Antibody Fv design against the toxin RelE

The target is the addiction module toxin RelE from Pseudomonadota, whose residues carry no prefix: MHIISRTKILQAQRDFTDCSGALEQWYRLTKRVQWQNFAEVKACFPAVDKVGDKYVFDVGGNKLRLIAAIHFNTGKVFVRAVMTHKAYDRGDWK

The starting Fv, with heavy (H:) and light (L:) chains each numbered sequentially, is: VH: QVQLVQSGAELKKPGASVKLSCKASGYTFTYYTISWVKQATGQGLEWIGEIFALHNLIYYNEKFKGRATLTADKSTSTAYMELRSLRSEDSAVYFCARAQFMIPFDIWGTGTTVTVSS VL: DIQMTQSPSSLSASVGDRVTITCKASDHNGYFLAWYQQKPGQAPRLLISGYSNRDTGVPSRFSGSGTGKDYTLTISSLQPEDFATYYCQQFAFFSRTFGGGTKVEIK

Here is the predicted structure of the unmutated complex.
């Protein structure tokens, strides 16, 4: 997938240094795959949820939520936000 | 029933190669990974590598990089591990195990004994 | 790679004893930790995933806890069928590392 944007991943790696490796691995796996549908996303990331038109990834052992839009037809992943699971549960990403 | 059926015991000489098989049944092979694990007699467990057949993604333990090769045949739902340049310390039971990335091994094969004797 | 230091390497205990096994990660592994039980001549069996979640059919006397680097498996009341070797495994970052194992023997 083509990931937009690496800048949000780099910022999250600075903000959440104990999850920096997990964010890097999410990025590297996602770059190496060509997902055709949600089932293929879930095969790579079993804890992923689809919430409305967004995809919510569990990163760093339930510490972080990575929120993305995925355009399967164009092979693009738009990173919208990376936050704590507490901030996510409050709805801070909506 | 979800199963991993492994190939039979192997007797090899030093410097030879071995190719082990792990046939999966009862689930969608391409939606799970297969890992390979070494256990020498009286020793602990050692992860060799992991393959995700759907996208041909392969990750190795650095210790086995260059000697181990993981492959898969999606049409037969079979994973393979080839180990080259065998030494006596390669004598072990080799397990295959099913997982997904960042998920533990929920299903294990029965193991294949490899004996390397001079 | 993250290394796992498991202790003790062996212990002797009696039926009914509380047994505690520890694993320390060399770096934060994101809580991607599991515990396995292995009996002689058998493949390992998954006990605990996500550092604290018991697998299907695992007795409630088995429990796991952890802090991101330090993890504990506890058997609250040891039973005869619990004499085995136990392994922790980290599986963060598309890499997997086992602890050295803990052999639990009858006293």
């Amino acid at each position: 997938m083509h990931i937009i944007s690496r800048t949000k991943i780099l910022q999250a790696q600075r903000d959440f240094t104990d999850c920096s490796g997990a964010l890097e691995q999410w990025y590297r796996l996602t770059k190496r795959v060509q997902w055709q549908n949600f089932a293929e996303v879930k095969a790579c990331f079993p804890a992923v949820d689809k919430v409305g038109d967004k995809y919510v990834f569990d990163v760093g052992g339930n510490k972080l939520r990575l929120i993305a839009a995925i355009h399967f037809n164009t092979g693009k992943v738009f990173v919208r936000a990376v936050m704590t699971h507490k901030a996510y549960d409050r709805g801070d990403w909506k | 029933q979800v199963q991993l059926v492994q190939s039979g015991a192997e007797l090899k000489k030093p410097g030879a190669s071995v190719k082990l098989s792990c046939k999966a049944s009862g689930y969608t092979f391409t939606y799970y990974t297969i890992s390979w694990v070494k256990q020498a007699t009286g020793q602990g467990l050692e992860w060799i590598g992991e393959i995700f057949a759907l996208h041909n993604l392969i990750y190795y333990n650095e210790k086995f990089k260059g000697r181990a090769t993981l492959t898969a045949d999606k049409s037969t739902s079979t994973a393979y591990m080839e180990l080259r340049s065998l030494r006596s310390e390669d004598s072990a039971v080799y397990f295959c195990a099913r997982a997904q990335f960042m998920i533990p091994f929920d299903i294990w094969g029965t193991g294949t004994t490899v004996t390397v004797s001079s | 790679d993250i290394q796992m230091t498991q202790s003790p390497s062996s212990l002797s205990a009696s039926v009914g004893d509380r047994v505690t096994i520890t694993c320390k990660a060399s770096d934060h592994n994101g809580y991607f930790l599991a515990w396995y039980q292995q009996k002689p001549g058998q493949a390992p069996r998954l006990l605990i995933s996500g550092y604290s979640n018991r697998d299907t059919g695992v007795p409630s006397r088995f429990s796991g806890s952890g802090t991101g680097k330090d993890y504990t498996l506890t058997i609250s009341s040891l039973q005869p069928e619990d004499f085995a070797t136990y392994y922790c495994q980290q599986f963060a970052f598309f890499s997997r590392t086992f602890g050295g194992g803990t052999k639990v023997e009858i006293k």

All structures and effects on binding described here are computed, and none has been checked by experiment.

Changing H: phenylalanine 101 to proline and L: phenylalanine 93 to tyrosine is expected to help, and this variant becomes the parent. H:Pro101 keeps the contact with Leu29 and adds Cys44, suggesting that a compact ring suits this nonpolar spot. L:Tyr93 does what phenylalanine did, lying against Gly21 and Gln25 with a backbone hydrogen bond to Gln25. H:Gln100 loses Pro46.

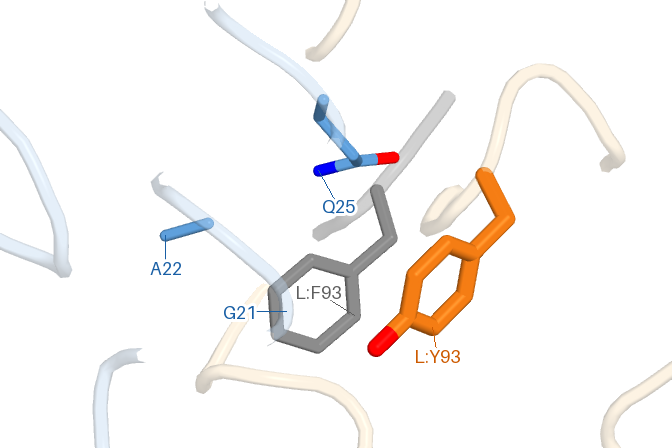
L: phenylalanine 93 (gray, old) to tyrosine (orange, new), with target Gly21, Ala22 and Gln25 in blue. Only one of the repeated predictions is pictured each time, with dashes for its possible hydrogen bonds; the discussion ignores those that don't recur across predictions.

With H: phenylalanine 52 to glutamate and L: phenylalanine 32 to tyrosine, the design ranks far worse, and the parent stays. No reliable pose emerges. In the parent, H:Phe52 covers Ala43 and Cys44, while L:Phe32 meets Ala22 and Gln25. Putting a charge against the nonpolar Ala43 and Cys44 is a plausible cause.

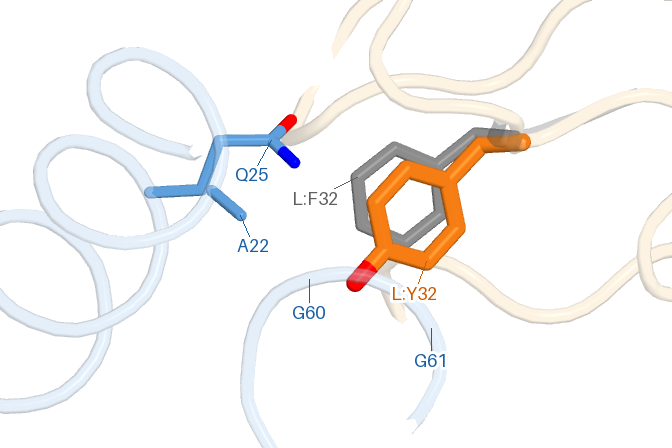
L: phenylalanine 32 to tyrosine, overlaid on the parent's pose near Ala22, Gln25, Gly60 and Gly61.

Pairing H: histidine 55 to phenylalanine with L: phenylalanine 32 to tyrosine is predicted to be advantageous, and both are kept. Histidine touched only Val33, whereas H:Phe55 spans the hydrophobic Val33, Trp35 and Cys44. L:Tyr32 trades its Gln25 contact for a hydrogen bond to the Gly60 backbone, and L:Tyr31 gains one to Asp18. Since the tyrosine replacement is acceptable here, glutamate was probably the trouble in the previous variant.

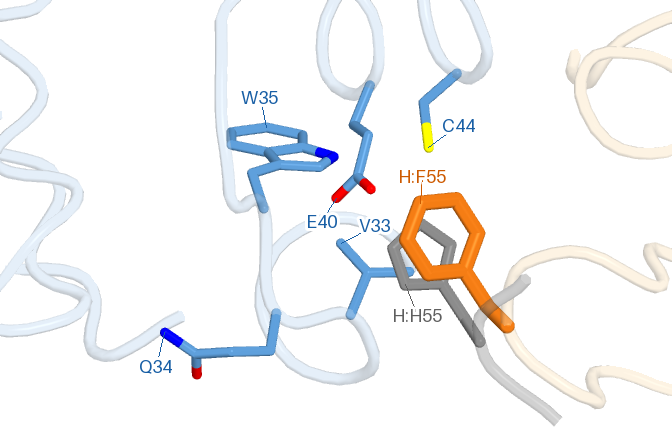
H: histidine 55 to phenylalanine, among Val33, Gln34, Trp35, Glu40 and Cys44.

The combination of H: leucine 57 to isoleucine, H: isoleucine 103 to alanine, L: alanine 92 to serine and L: tyrosine 93 to phenylalanine ranks about level with the parent and is not adopted. H:Ile57 still meets Arg32, but the short H:Ala103 loses Pro46. L:Ser92 settles against Gln25, and L:Phe93 exchanges Gly21 and the Gln25 bond for Leu29 and Arg32. Gains and losses may cancel.

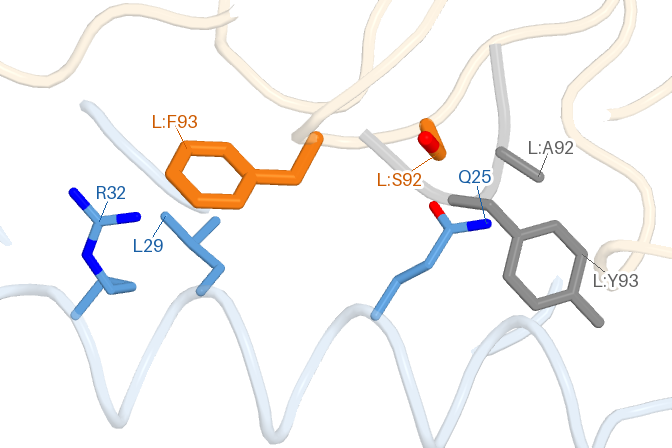
L: tyrosine 93 to phenylalanine and L: alanine 92 to serine near Gln25, Leu29 and Arg32, with the parent overlaid on the new pose.

A variant carrying H: phenylalanine 55 to histidine and H: alanine 99 to serine is predicted to bind more weakly and is dropped. H:Pro101 and L:Tyr32 are still present, but H:His55 reaches only Val33, giving up Trp35 and Cys44. Neither residue at H:99 makes a lasting target contact, so the lost hydrophobic cover is the likelier explanation.

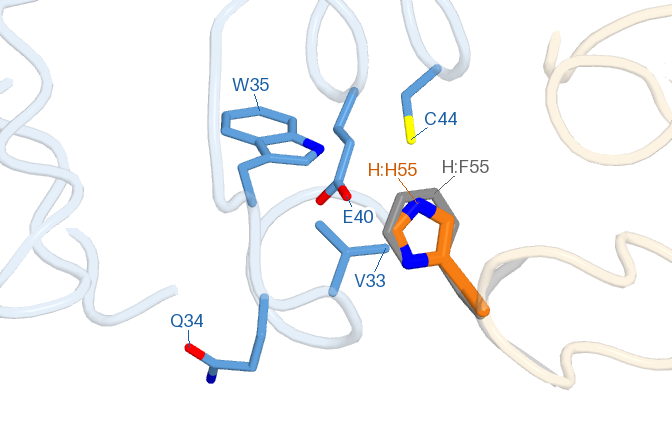
H: phenylalanine 55 to histidine, beside Val33, Trp35 and Cys44.

Replacing H: proline 101 with tyrosine and L: tyrosine 32 with leucine is expected to hurt badly, so the parent stands. H:Tyr101 holds Leu29 but loses Cys44. L:Leu32 retains Ala22 but has no hydroxyl to offer the Gly60 backbone. Either loss could matter.

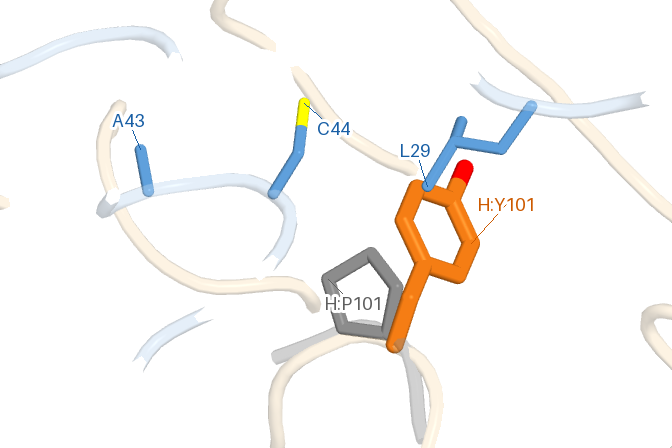
H: proline 101 to tyrosine, with Leu29, Ala43 and Cys44.

Next, H: leucine 54 to glutamine with L: tyrosine 31 to isoleucine ranks worse and is set aside. H:Gln54 hydrogen-bonds to Glu40, which leucine simply rested against. L:Tyr31 bonded to Asp18 and also touched Cys19, Gly60 and Lys63, whereas isoleucine makes no persistent contact. L:Tyr32 also loses Ala22, and L:Tyr93 loses Gly21. This wider loosening may matter more than the missing ring itself, though the glutamine could share the blame.

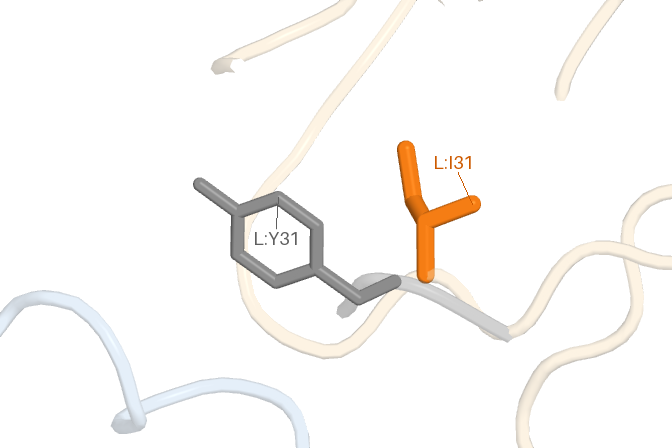
L: tyrosine 31 to isoleucine, with the parent overlaid on the new pose and no target residue near enough to draw.

Taking L: glycine 30 to glutamate and L: alanine 92 to leucine gives a design predicted to bind more tightly, which becomes the parent. Both old residues only grazed the target. L:Glu30 forms a salt bridge with Lys63, and L:Leu92 reaches Gly21. These gains apparently outweigh placing glutamate beside the like-charged Asp18, along with L:Tyr31 losing Asp18 and H:Met102 losing Phe45.

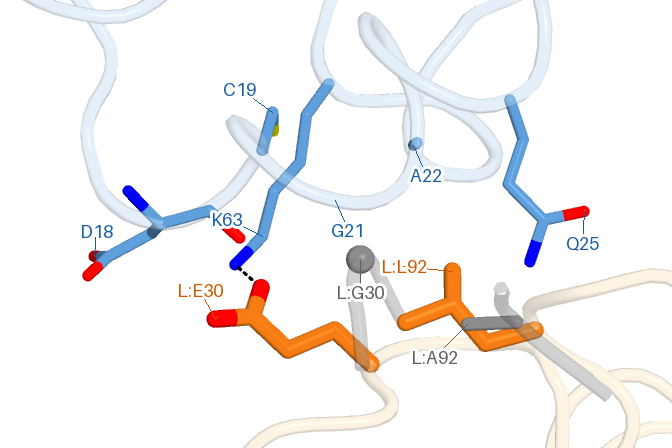
L: glycine 30 to glutamate and L: alanine 92 to leucine, near Asp18, Gly21, Gln25 and Lys63.

Together, H: phenylalanine 55 to tyrosine and H: leucine 57 to arginine are predicted to be severely damaging, and neither is kept. The variant cannot be placed on the target with confidence. Judging from the parent, arginine would bring a positive charge to Arg32, where leucine lay, and tyrosine would add a hydroxyl near the hydrophobic Val33, Trp35 and Cys44.

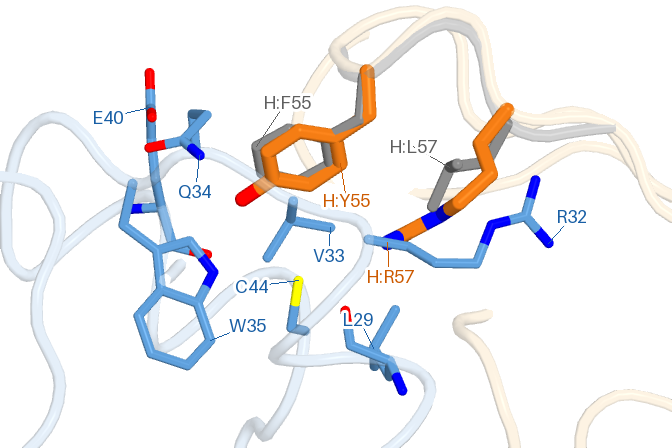
H: phenylalanine 55 to tyrosine and H: leucine 57 to arginine, overlaid on the parent's pose by Arg32, Val33, Trp35 and Cys44.

Weaker binding is predicted for H: phenylalanine 55 to tryptophan plus H: proline 101 to leucine, leaving the parent in place. H:Trp55 keeps the old contacts, adds Gln34 and Glu40, and bonds to the Gln34 backbone. H:Leu101 touches Leu29 but not Cys44. Losing proline may cost more than the larger ring gains, although tryptophan's extra contacts need not be favorable.

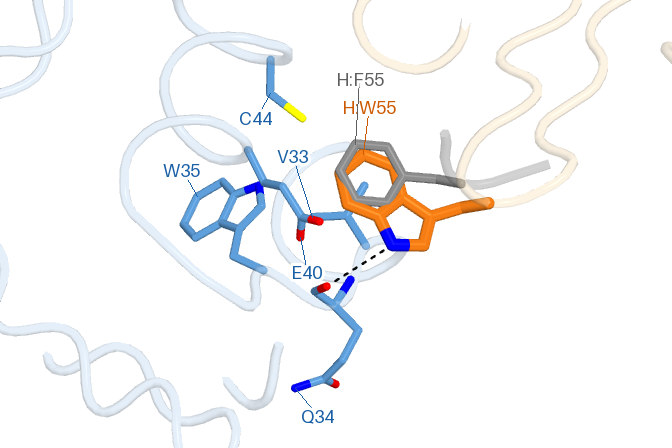
H: phenylalanine 55 to tryptophan, among Val33, Gln34, Trp35, Glu40 and Cys44.

The variant with H: tyrosine 31 to glycine and H: proline 101 to aspartate ranks far worse and is discarded. It yields no trustworthy pose. Glycine removes the ring that covered Ala39 and Ala43, and aspartate would set a charge against Leu29 and Cys44, so both replacements may be at fault.

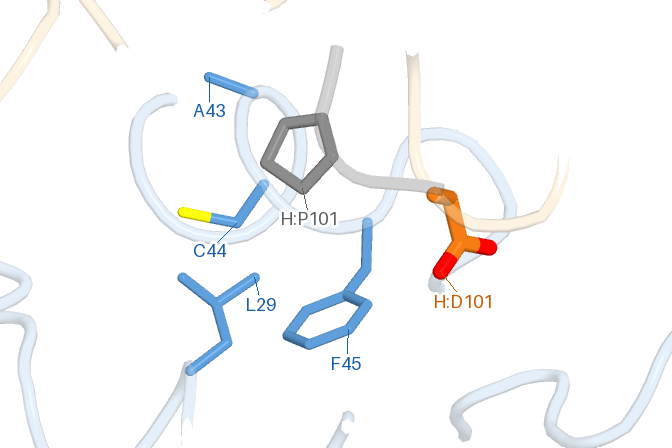
H: proline 101 to aspartate, with Leu29, Ala43, Cys44 and Phe45.

Combining H: glutamine 100 to histidine, H: methionine 102 to phenylalanine, L: tyrosine 31 to glycine and L: tyrosine 93 to glycine is expected to help, and all pass into the parent. H:His100 preserves the Pro46 contact and the bond to the Ala43 backbone, and now also rests against Ala43. Methionine met only Gln25, while H:Phe102 extends to the hydrophobic Leu29 and Phe45. L:Gly93 keeps its hydrogen bond to Gln25, which comes from the backbone and needs no side chain. L:Gly31 gives up Gly60, Gly61 and Lys63, but neighboring L:Tyr32 gains a bond to Gln25. No single replacement can be credited.

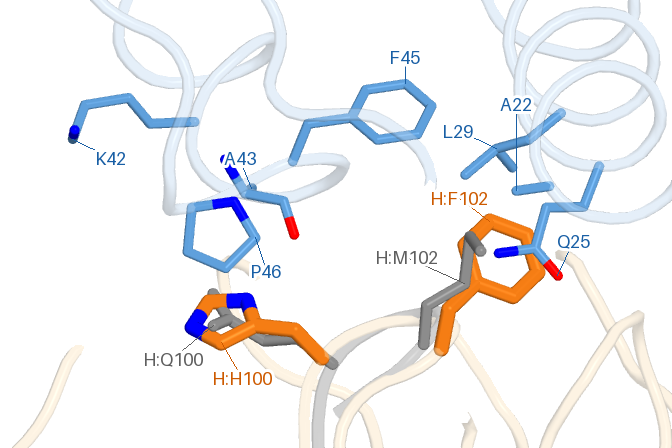
H: glutamine 100 to histidine and H: methionine 102 to phenylalanine, near Gln25, Leu29, Ala43, Phe45 and Pro46.

With H: phenylalanine 52 to isoleucine and L: leucine 92 to tryptophan, the Fv is predicted to bind much more weakly, and the parent stays. H:Ile52 leaves Ala43 and Cys44 and merely brushes Leu29, while H:Tyr31 also loses Ala43. L:Trp92 adds Gln25, but L:Glu30 loses Asp18 and Cys19. A branched side chain may be a poor substitute for the flat ring at H:52, and the bulky tryptophan may disturb its neighbors.

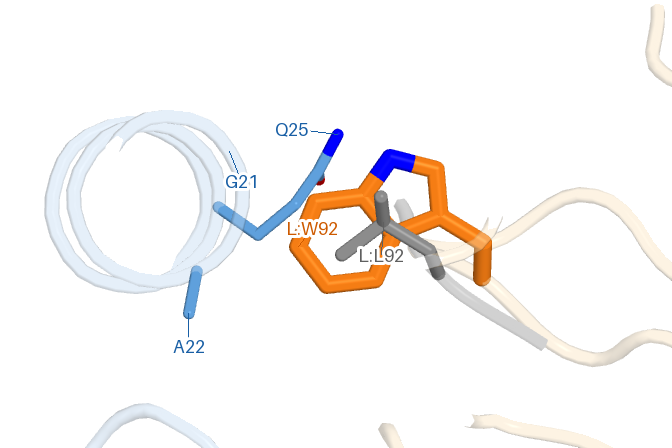
L: leucine 92 to tryptophan, beside Gly21, Ala22 and Gln25.

Changing H: proline 101 to isoleucine and L: tyrosine 32 to asparagine is predicted to be very damaging and is not carried forward. Like phenylalanine, tyrosine and leucine before it, H:Ile101 meets Leu29 but misses Cys44. L:Asn32, though polar, seems too short to stand in for tyrosine, losing Ala22 and the bonds to Gln25 and Gly60.

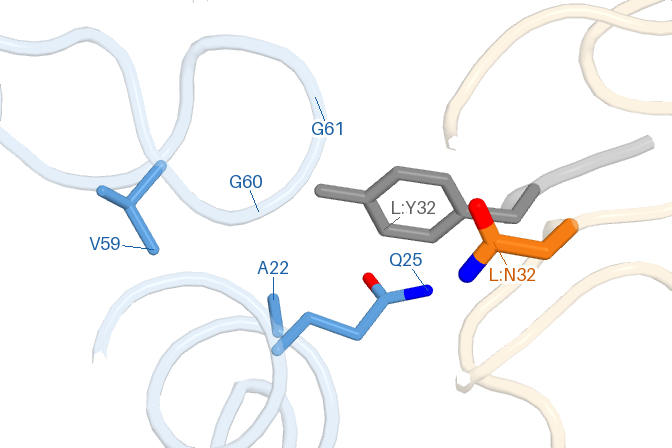
L: tyrosine 32 to asparagine, with Ala22, Gln25, Val59, Gly60 and Gly61.

A variant joining H: tyrosine 31 to phenylalanine, H: phenylalanine 102 to histidine, L: glutamate 30 to serine and L: tyrosine 32 to lysine ranks far worse and is dropped. H:Phe31 loses Ala39, and H:His102 retains only Phe45. In this parent L:Glu30 lies along Asp18, Cys19 and Gly21 and bonds to the Gly21 and Ala22 backbone, whereas serine touches only Gly60. L:Lys32 has no stable contact, and L:Gly93 loses its Gln25 bond. The losses are too widespread to assign to one replacement.

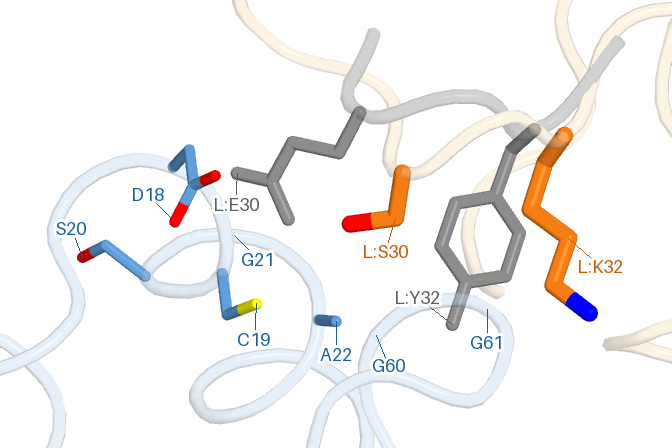
L: glutamate 30 to serine and L: tyrosine 32 to lysine, near Asp18 through Ala22, Gly60 and Gly61.

The set of H: tyrosine 59 to lysine, H: phenylalanine 102 to arginine, L: glutamate 30 to aspartate and L: phenylalanine 94 to tyrosine is expected to hurt greatly, and none is retained. Without a dependable pose, the reasons are conjecture. Arginine would put a charge by Leu29 and Phe45, and lysine would sit near Arg32, which H:Tyr59 only skims. Aspartate may fall short of glutamate's backbone partners, and L:Tyr94 would add a hydroxyl near Arg28 and Leu29.

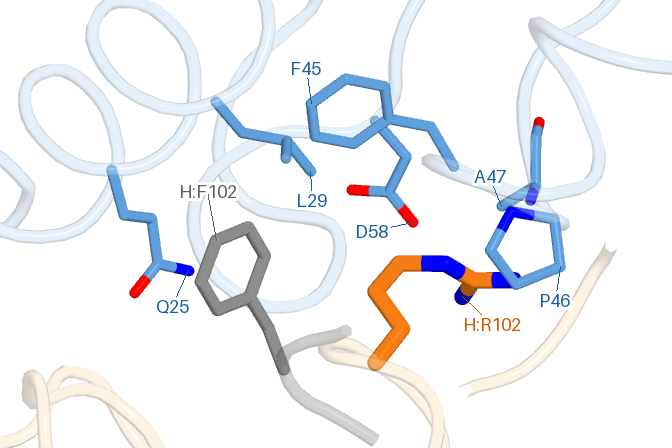
H: phenylalanine 102 to arginine, overlaid on the parent's pose by Gln25, Leu29, Phe45 and Asp58.

The best design is the last parent, which ranks far better than the start and has a confidently predicted interface. It carries H:Phe55, H:His100, H:Pro101, H:Phe102, L:Glu30, L:Gly31, L:Tyr32, L:Leu92 and L:Gly93.

Its sequence is: VH: QVQLVQSGAELKKPGASVKLSCKASGYTFTYYTISWVKQATGQGLEWIGEIFALFNLIYYNEKFKGRATLTADKSTSTAYMELRSLRSEDSAVYFCARAHPFIPFDIWGTGTTVTVSS VL: DIQMTQSPSSLSASVGDRVTITCKASDHNEGYLAWYQQKPGQAPRLLISGYSNRDTGVPSRFSGSGTGKDYTLTISSLQPEDFATYYCQQFLGFSRTFGGGTKVEIK

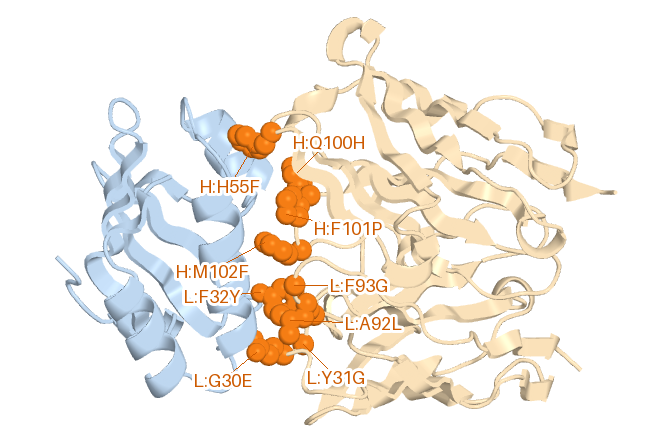
The final complex, with the target pale blue, the binder pale orange and side chains that differ from the start as orange spheres.

Against RelE, the predictions favor nonpolar cover over Leu29, Val33, Trp35 and Ala43 through Pro46, although every position was tested alongside others. That means phenylalanines at H:52, H:55 and H:102, and proline at H:101, the only residue tried there that is seen to reach both Leu29 and Cys44. Around them, H:Tyr31 and H:His100 meet Ala43, H:Leu57 meets Arg32, and L:Phe94 meets Arg28 and Leu29.

On the more polar side, the predictions favor side chains long enough to bond to the target's backbone: tyrosine at L:32 for Gly60, with a further bond to Gln25, and glutamate at L:30 for Gly21 and Ala22. Leucine suits L:92, and glycine can suffice at L:31 and L:93. They argue against charges at H:52, H:101 or H:102, positive residues near Arg32, and giving up H:Pro101 or L:Tyr32.